# Antibody substitutions at the surface of ThiS

The target is the sulfur carrier protein ThiS from Mucispirillum.

Target sequence: MNVKINGENHTFNDNITLENIIKELNITINSIVAEVNGQVITKEKFSNTVIKDNDVIELIKFVGGG

Starting antibody Fv, with each chain numbered sequentially: VH: EVQLVESGGGLVQPGGSLRLSCAASGFTFSDYDMSWVRQAPGKGLEWVSLIRSSGGTTYYADSVKGRFTISRDNSKNTLYLQMNSLRAEDTAVYYCARYDVGDGALVFDVWGQGTLVTVSS VL: DIQMTQSPSSLSASVGDRVTITCQASQDIDTLLNWYQQKPGKAPKLLIYDASKLYTGVPSRFSGSGSGTDFTFTISSLQPEDIATYYCQQYRKYPLTFGQGTKVEIK

Modelled complex:
């Protein structure tokens, strides 16, 4: 299925969760806020949020890390 | 020091156009989402528009959609708001604000001092 | 759109009083709510984020609570420098929306 993440197209297997997408992108879960189709998804819901074909995801990272 | 300075406000007739600028300094501008928030005289805060750090995605309040265009030039550390088809109800102080991640939240953590736009015949 | 309704619209209290402001969302916003302070002639300033977390450098007399649709902002002991208008703001979804504001004055 096709998913847009931060404005770029990606391809994933069907029924992938937001948590698994974040892990495949090598992003630390505690370092981001996620929006799916314009709505904030809290970290507690990442593992239960199944991503659908043509979903739009914005992963907003904390930038002050060293 | 982190700073946002708005400019370009002024008096304009209904139906006119105006372009606001916001100069950013003291941080890596290209890393942050940016927003415009306005406040009509004696009234509350109203979110206007937001642009992602890359400039690829924009969001608008319904009251300005189709009339206002948010943009940014990351090479100049500058945020813009192009305002077309201005109406009396667009009269406000326009604030530039940085939209940041803070401990799992999204916040407006840095604000400019605002620039006044007056739409009057 | 998610509408944010603050109560009261204004209040007047004495120095040292406990001040409570409420904010009601038209839909469930979880804890995705911030509180801002705006002093006359100044830009807004972040006080509370994620409903209850105190922003860095903010005095501990300020606090927030709530989840879902009903939220409370409290000043435990009002100080003269707390004269301001206070706004809640949701970030659950676009459009981002503010409450109409609560003006706090000293008697």
């Amino acid at each position: 299925m096709n998913v847009k993440i931060n404005g770029e197209n990606h391809t994933f297997n069907d029924n992938i969760t937001l948590e698994n997408i974040i892990k495949e992108l090598n992003i630390t879960i505690n370092s981001i806020v996620a929006e799916v189709n314009g709505q904030v998804i809290t970290k507690e819901k990442f593992s239960n949020t199944v991503i659908k074909d043509n979903d739009v995801i914005e992963l907003i990272k904390f930038v002050g890390g060293g | 020091e982190v700073q946002l300075v708005e400019s370009g406000g002024g008096l304009v007739q209904p139906g006119g156009s105006l372009r606001l600028s916001c100069a950013a300094s003291g941080f890596t501008f290209s890393d942050y989402d940016m927003s415009w928030v306005r406040q009509a005289p004696g009234k509350g805060l109203e979110w206007v528009s937001l642009i992602r750090s890359s400039g690829g995605t924009t969001y608008y309040a319904d009251s300005v959609k189709g009339r206002f265009t948010i943009s940014r030039d990351n090479s100049k550390n500058t945020l813009y708001l192009q305002m077309n088809s201005l109406r009396a109800e667009d009269t406000a102080v326009y604030y530039c604000a940085r939209y940041d991640v803070g401990d799992g939240a999204l916040v407006f953590d840095v604000w400019g001092q605002g620039t006044l736009v007056t739409v009057s015949s | 759109d998610i509408q944010m309704t603050q109560s009261p619209s204004s209040l007047s209290a004495s120095v040292g009083d406990r001040v409570t402001i409420t904010c009601q969302a038209s839909q469930d916003i979880d804890t995705l709510l911030n509180w801002y302070q705006q002093k006359p002639g100044k830009a807004p300033k972040l006080l509370i984020y994620d409903a209850s977390k105190l922003y860095t450098g903010v005095p501990s007399r300020f606090s927030g609570s709530g989840s879902g649709t009903d939220f409370t902002f409290t000043i435990s002991s009002l100080q003269p420098e707390d004269i301001a208008t206070y706004y809640c703001q949701q970030y659950r979804k676009y459009p981002l929306t503010f409450g109409q504001g609560t003006k706090v004055e000293i008697k």

Every structure and outcome described here was computed, and none was measured.

## The acidic strands and the light-chain loops

The first design made heavy-chain Y32->M + R52->V. Y32, in CDR-H1, rested against the target's V63, while R52, in CDR-H2, formed salt bridges with the target's E35 and E58 and lay against E58 and I60. The modelled interface deteriorated, and the starting antibody remained the baseline. M32 still met V63, but V52 only grazed E58. Losing a long, positive side chain beside the glutamates was the likelier cause.

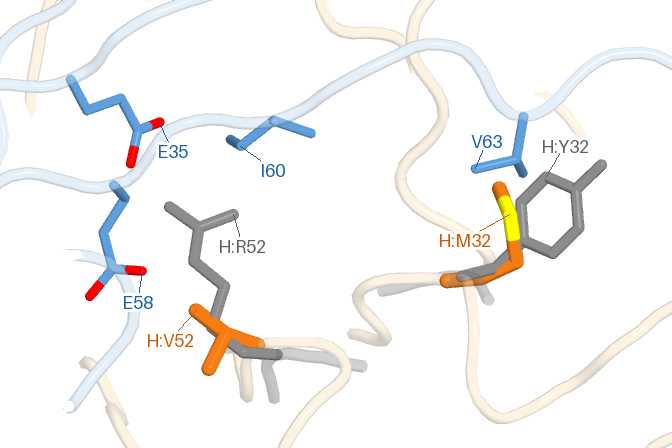
Heavy-chain Y32->M + R52->V with target E35, E58, I60 and V63, showing old side chains in gray, new ones in orange and target residues in blue. Only one of the repeated predictions is pictured each time, with dashes for its possible hydrogen bonds; the text goes by what most predictions agree on, which may be fewer bonds.

Next came light-chain D30->N + Y94->F. D30, in CDR-L1, had a salt bridge with the target's K45; Y94, in CDR-L3, hydrogen-bonded to the target's E35 and touched G38. The pair was predicted to be harmless but no help, and was not kept. Both side-chain bonds disappeared, while F94 made a backbone hydrogen bond with G38 and light-chain R92 no longer sat near the like-charged K45. These changes may have balanced out.

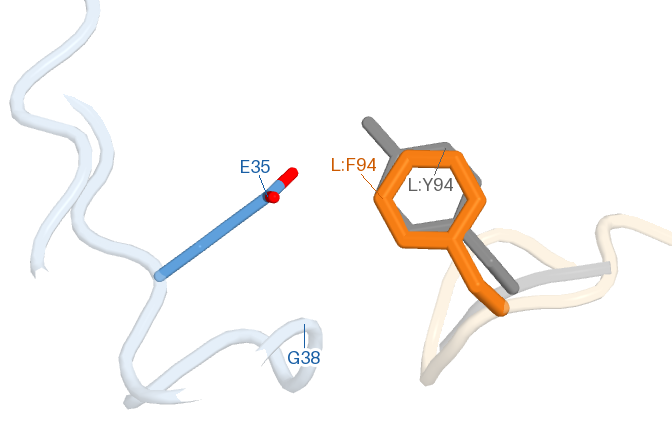
Light-chain Y94->F with target E35 and G38.

Heavy-chain R52->Y + A105->M replaced the salt-bridging arginine and a CDR-H3 alanine that brushed the target's V33. This was computed to be unfavorable and was dropped. Y52 hydrogen-bonded to E35 and touched E58, M105 found no lasting contact, and packing on the target's K61 and V63 was reduced. A neutral hydrogen bond may be a poor replacement for charge pairing here, though the methionine could share the blame.

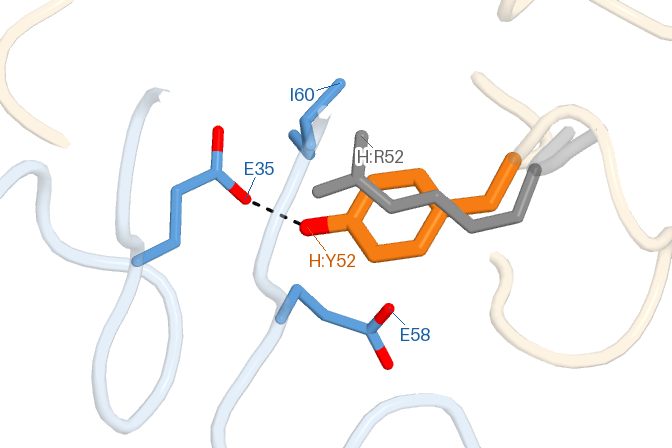
Heavy-chain R52->Y with target E35, E58 and I60.

Light-chain D30->E + R92->Y changed both residues near the target's K45. D30 paired with that lysine, whereas R92, in CDR-L3, brought a like charge close to it while hydrogen-bonding to the backbone of the target's V40. The modelled interface improved, and this became the baseline. E30 kept the salt bridge and reached the target's T42 with a hydrogen bond, despite approaching the acidic E44. Y92 kept the backbone-to-backbone bond with V40 and both packed against and hydrogen-bonded to the target's Q39. Light-chain Y94 also gained a backbone bond with G38. Trading repulsion for a fit against Q39 plausibly helped, but neither substitution was tested alone.

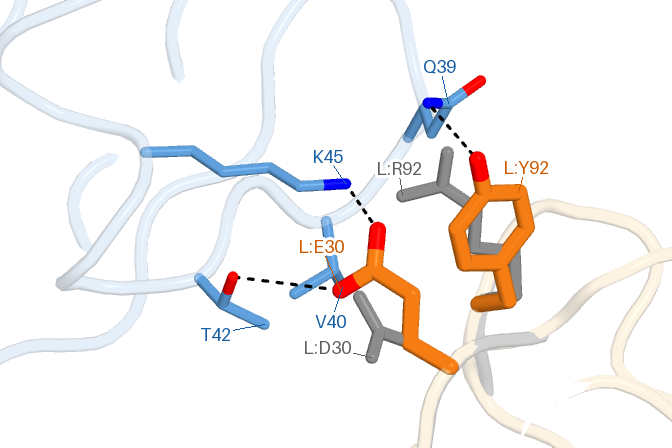
Light-chain D30->E + R92->Y with target Q39, V40, T42 and K45.

Light-chain Y92->F + Y94->T then replaced the tyrosines that hydrogen-bonded to the target's Q39 and E35. The computed effect was neutral, so the baseline stood. Those bonds were lost, but F92 still lay on Q39, and the backbone bonds to V40 and G38 survived. Neither tyrosine hydroxyl seemed essential.

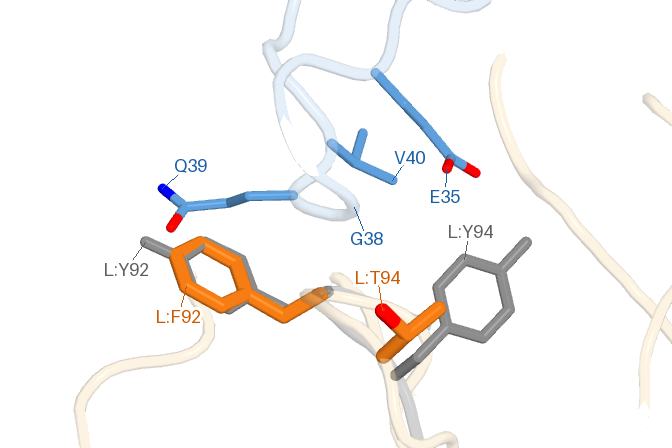
Light-chain Y92->F + Y94->T with target E35, G38, Q39 and V40.

## Around the heavy-chain loops and E35

In heavy-chain Y59->L + D103->N, the original CDR-H2 tyrosine had skimmed the target's E35 and E58, and the CDR-H3 aspartate had skimmed its F62. The modelled interface was about as good as before, and the baseline was retained. Neither new residue held a steady contact, suggesting that little had depended on the old ones.

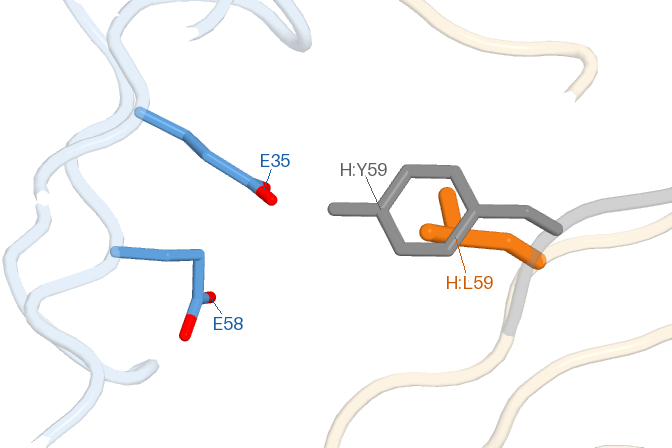
Heavy-chain Y59->L with target E35 and E58.

Heavy-chain D31->M + L106->V altered a CDR-H1 residue lying on the target's V63 and a CDR-H3 leucine spanning its V33 and I60. The design was predicted to be harmful and was set aside. M31 preserved the V63 contact, but V106 reached only V33. Valine is a carbon shorter than leucine and probably left this hydrophobic patch less well covered.

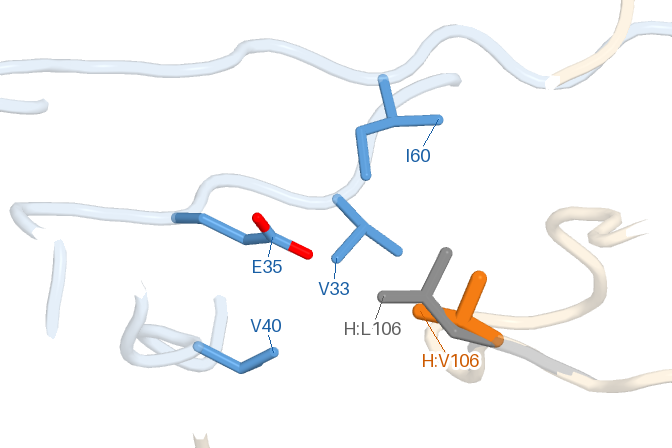
Heavy-chain L106->V with target V33, E35, V40 and I60.

The following design combined heavy-chain G56->S + light-chain Y94->K. G56, in CDR-H2, had no stable partner, while Y94 hydrogen-bonded to the target's E35 and packed on E35 and G38. The combination was computed to be favorable and was carried forward. K94 formed a salt bridge with E35 and kept the backbone bond with G38, while heavy-chain R52 gave up its own bridge to E35. S56 only brushed the target's N6 and G7. Giving E35 a positive partner of its own, with R52 left to E58, is the likelier explanation, although the serine may have contributed.

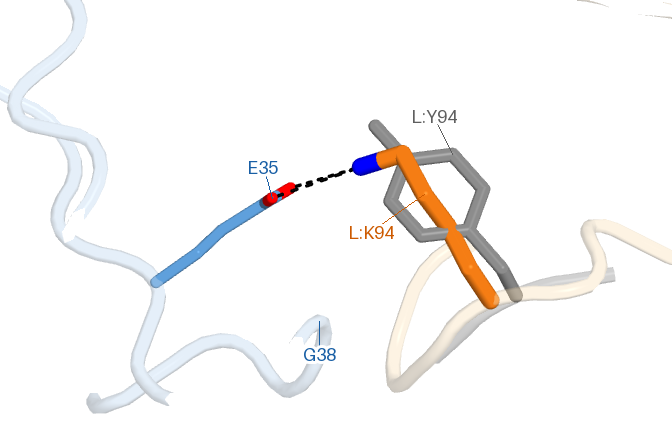
Light-chain Y94->K with target E35 and G38.

## From N30 to the C-terminal loop

Heavy-chain S53->D + G104->Y involved a CDR-H2 serine with no steady target contact and a CDR-H3 glycine just within reach of the target's V33. Predicted to be helpful, the pair entered the baseline. Y104 lay against the target's helical N30 and hydrogen-bonded to its backbone. D53 found no partner, and light-chain E30 lost its bond to T42. The gain probably came from the tyrosine, whose ring and hydroxyl can reach surface that glycine cannot, though its effect was not isolated.

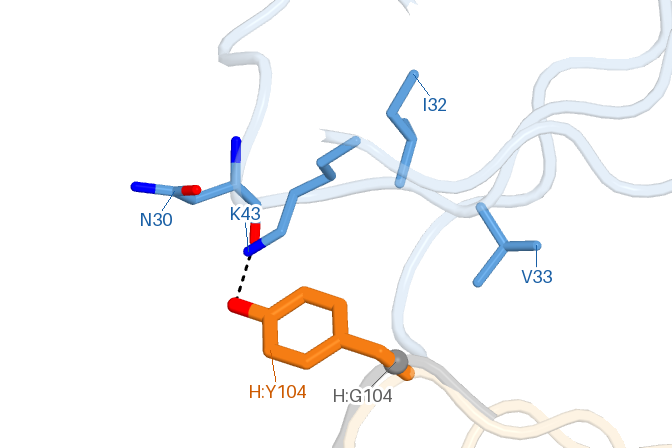
Heavy-chain G104->Y with target N30, I32, V33 and K43.

Heavy-chain D31->F + V101->L enlarged the residue on the target's V63 and the CDR-H3 valine on its I60 and F62. No clear change was predicted, and neither substitution was adopted. F31 stayed on V63, and L101 additionally reached V33 and K61, but heavy-chain L106 lost V33. The extra bulk seemed to redistribute the packing without improving it.

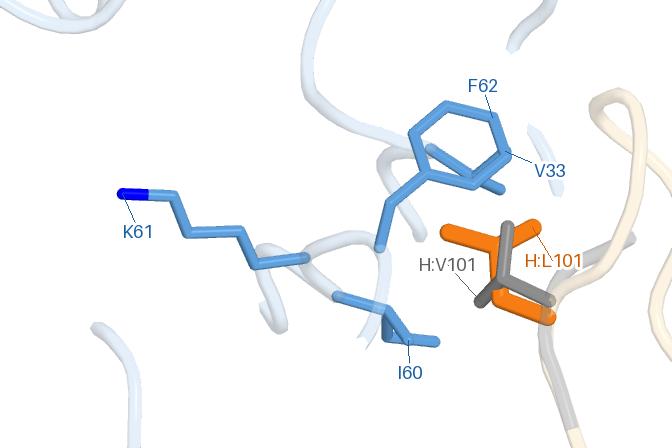
Heavy-chain V101->L with target V33, I60, K61 and F62.

With heavy-chain D33->L + light-chain E30->I, two acids became hydrophobic. D33, in CDR-H1, had grazed the target's I60, and E30 had bridged to its K45. The modelled interface neither improved nor deteriorated, leaving the baseline in place. L33 packed on I60, while I30 made only glancing contact with T42 and K45. Heavy-chain V101 gained a backbone bond with V63, but heavy-chain L106 lost I60, among other shifts. Gains and losses may have cancelled, and the K45 salt bridge again appeared dispensable.

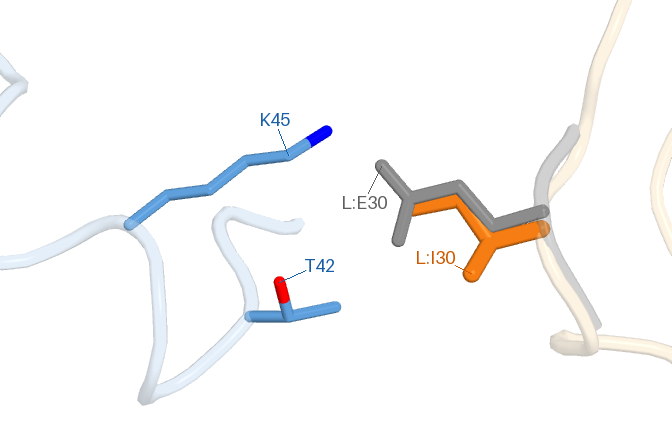
Light-chain E30->I with target T42 and K45.

Heavy-chain Y32->N + Y59->W exchanged the tyrosine on the target's V63 and the one at the fringe of its E35 and E58. This was computed to be neutral and went no further. N32 lost touch with the target, while W59 settled against E58. Either the new packing made up for the old, or neither mattered much.

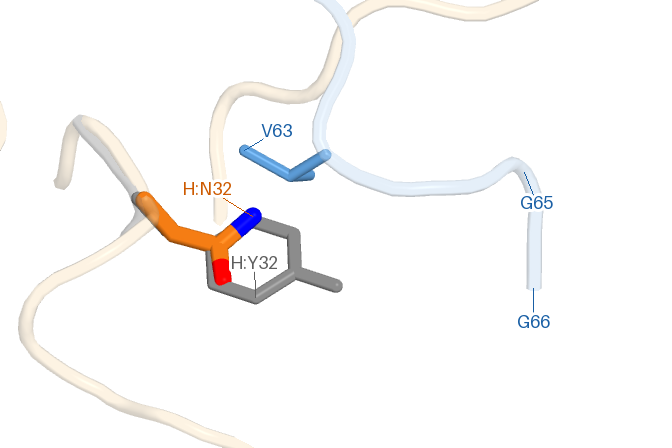
Heavy-chain Y32->N with target V63, G65 and G66.

## E35, E58 and the Q39 loop

Light-chain Y91->F + K94->E changed a CDR-L3 tyrosine in slight contact with the target's V40 and the lysine paired with its E35. The modelled interface deteriorated sharply, and the design was rejected. F91 grazed V40 just as before. E94 kept the backbone bond with G38 but placed a negative charge beside E35. Turning attraction into repulsion was the probable cause, especially as uncharged residues had been tolerated here in earlier designs.

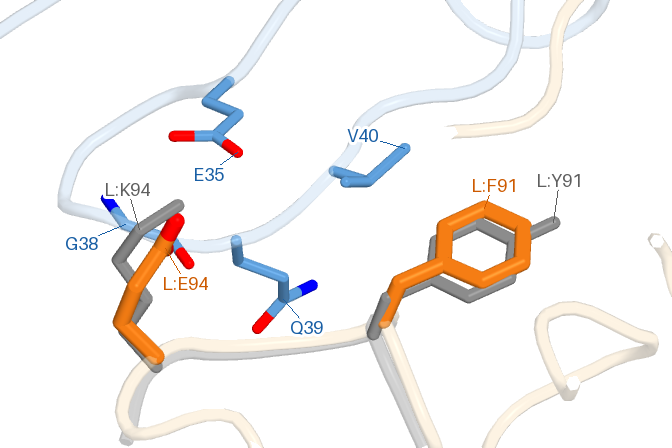
Light-chain Y91->F + K94->E with target E35, G38, Q39 and V40.

Another design joined heavy-chain T57->F + light-chain Y92->L. In the baseline, T57 of CDR-H2 touched and hydrogen-bonded to the target's E58, and Y92 did the same with its Q39. The result was computed to be strongly unfavorable, so the baseline held. F57 spread over the target's K4, G7, V56 and E58 but could not supply the hydrogen bond, and heavy-chain R52 lost one to the target's N6. L92 kept its Q39 packing and V40 backbone bond, without the hydrogen bond to Q39. Broader hydrophobic contact apparently did not compensate for the lost polar bonds and aromatic ring at 92.

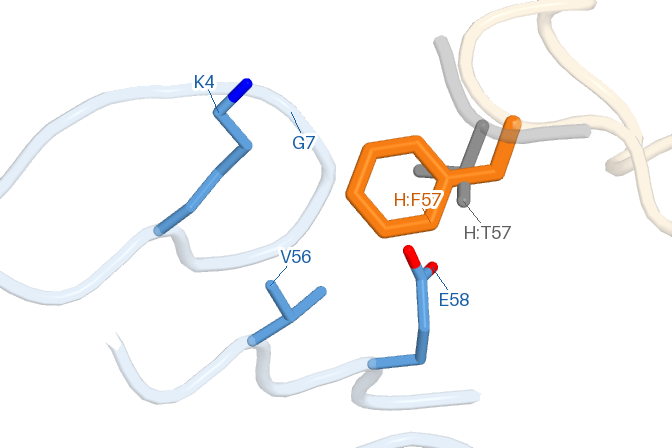
Heavy-chain T57->F with target K4, G7, V56 and E58.

Heavy-chain R52->I + light-chain Y92->F removed the arginine that now hydrogen-bonded to the target's N6 and bridged to its E58, along with the hydroxyl bonded to its Q39. The prediction was that this was harmful, and it was discarded. I52 merely packed against N6 and E58, while F92 retained the Q39 packing and V40 backbone bond. Since F92 had been tolerated earlier, losing the arginine was the more likely cost.

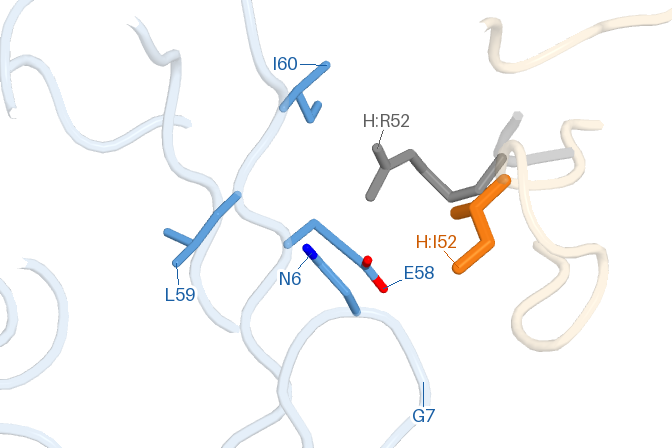
Heavy-chain R52->I with target N6, G7, E58, L59 and I60.

Heavy-chain V101->T + light-chain Y92->I affected the valine on the target's I60 and F62 and the tyrosine on its Q39. The modelled interface deteriorated, and the baseline was unchanged. T101 kept the packing and added a hydrogen bond to the backbone of the target's K61. I92 held the V40 backbone bond but lost Q39 altogether. That loss may explain the result, although a polar threonine on a hydrophobic patch could also carry a cost.

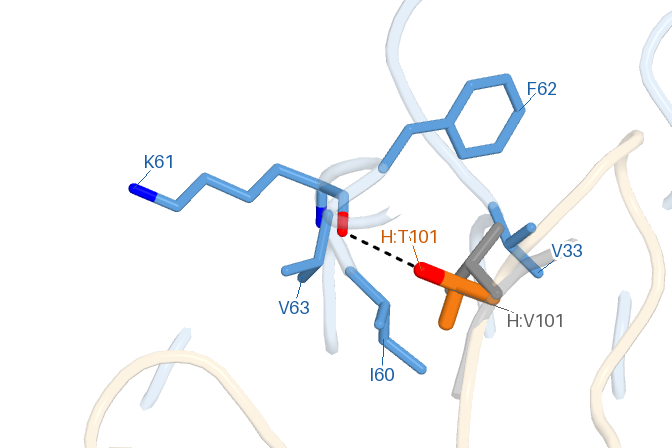
Heavy-chain V101->T with target V33, I60, K61, F62 and V63.

Heavy-chain S54->N + light-chain Y92->L paired a CDR-H2 position lacking steady contact with the tyrosine bonded to the target's Q39. It was computed to be unfavorable and was not retained. N54 brushed the target's N6, heavy-chain T57 stopped packing on E58, and L92 touched Q39 without hydrogen-bonding to it. Leucine may match the flat glutamine amide less well than a ring does. The setback was smaller than when L92 accompanied heavy-chain T57->F, suggesting that F57 had carried a penalty of its own.

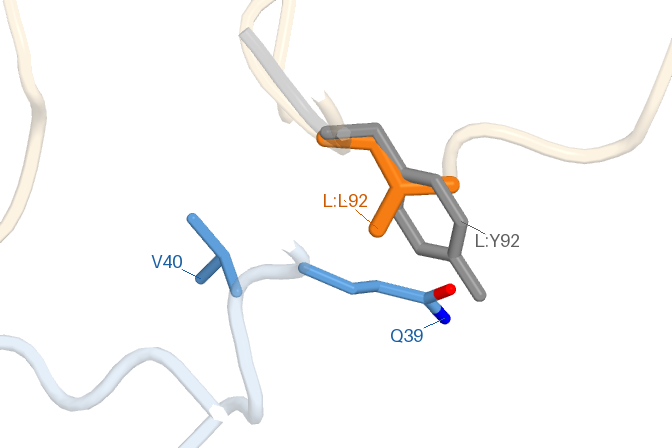
Light-chain Y92->L with target Q39 and V40.

## The interface as a whole

The best design carried heavy-chain S53->D + G56->S + G104->Y and light-chain D30->E + R92->Y + Y94->K. It was predicted to be far better than the starting antibody, with a confidently modelled interface.

Its sequence: VH: EVQLVESGGGLVQPGGSLRLSCAASGFTFSDYDMSWVRQAPGKGLEWVSLIRDSGSTTYYADSVKGRFTISRDNSKNTLYLQMNSLRAEDTAVYYCARYDVGDYALVFDVWGQGTLVTVSS VL: DIQMTQSPSSLSASVGDRVTITCQASQDIETLLNWYQQKPGKAPKLLIYDASKLYTGVPSRFSGSGSGTDFTFTISSLQPEDIATYYCQQYYKKPLTFGQGTKVEIK

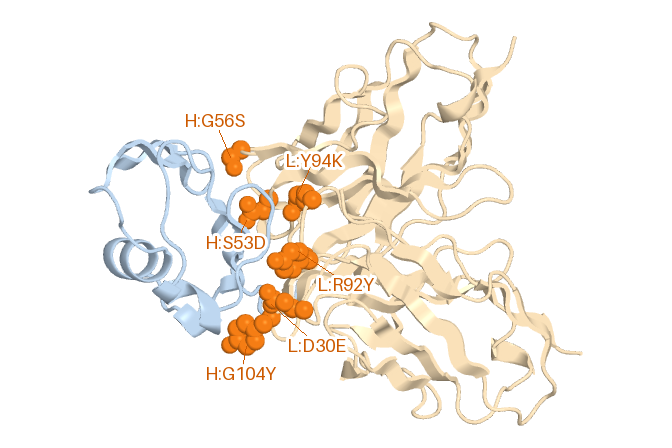
The final complex, with the target in pale blue, the antibody in pale orange and side chains that differ from the start as orange spheres.

Because substitutions came in pairs, preferences at single positions are inferences. The predictions favor positive partners for the target's acidic strands: light-chain K94 for E35 and heavy-chain R52 for E58, with heavy-chain T57 adding a hydrogen bond. They favor an aromatic ring at light-chain 92 against the target's Q39, alongside backbone bonds from light-chain 92 and 94 to V40 and G38. The target's V33, I60 and F62 appear to suit the hydrophobic heavy-chain V101 and L106, and its N30 offers additional contact for heavy-chain Y104. The partners of the target's K45 and V63 seem more freely interchangeable.

The predictions argue most strongly against an acid at light-chain 94. They also disfavor replacing heavy-chain R52 with an uncharged residue, shortening heavy-chain L106, putting a bulky hydrophobe at heavy-chain 57, or using an aliphatic side chain at light-chain 92.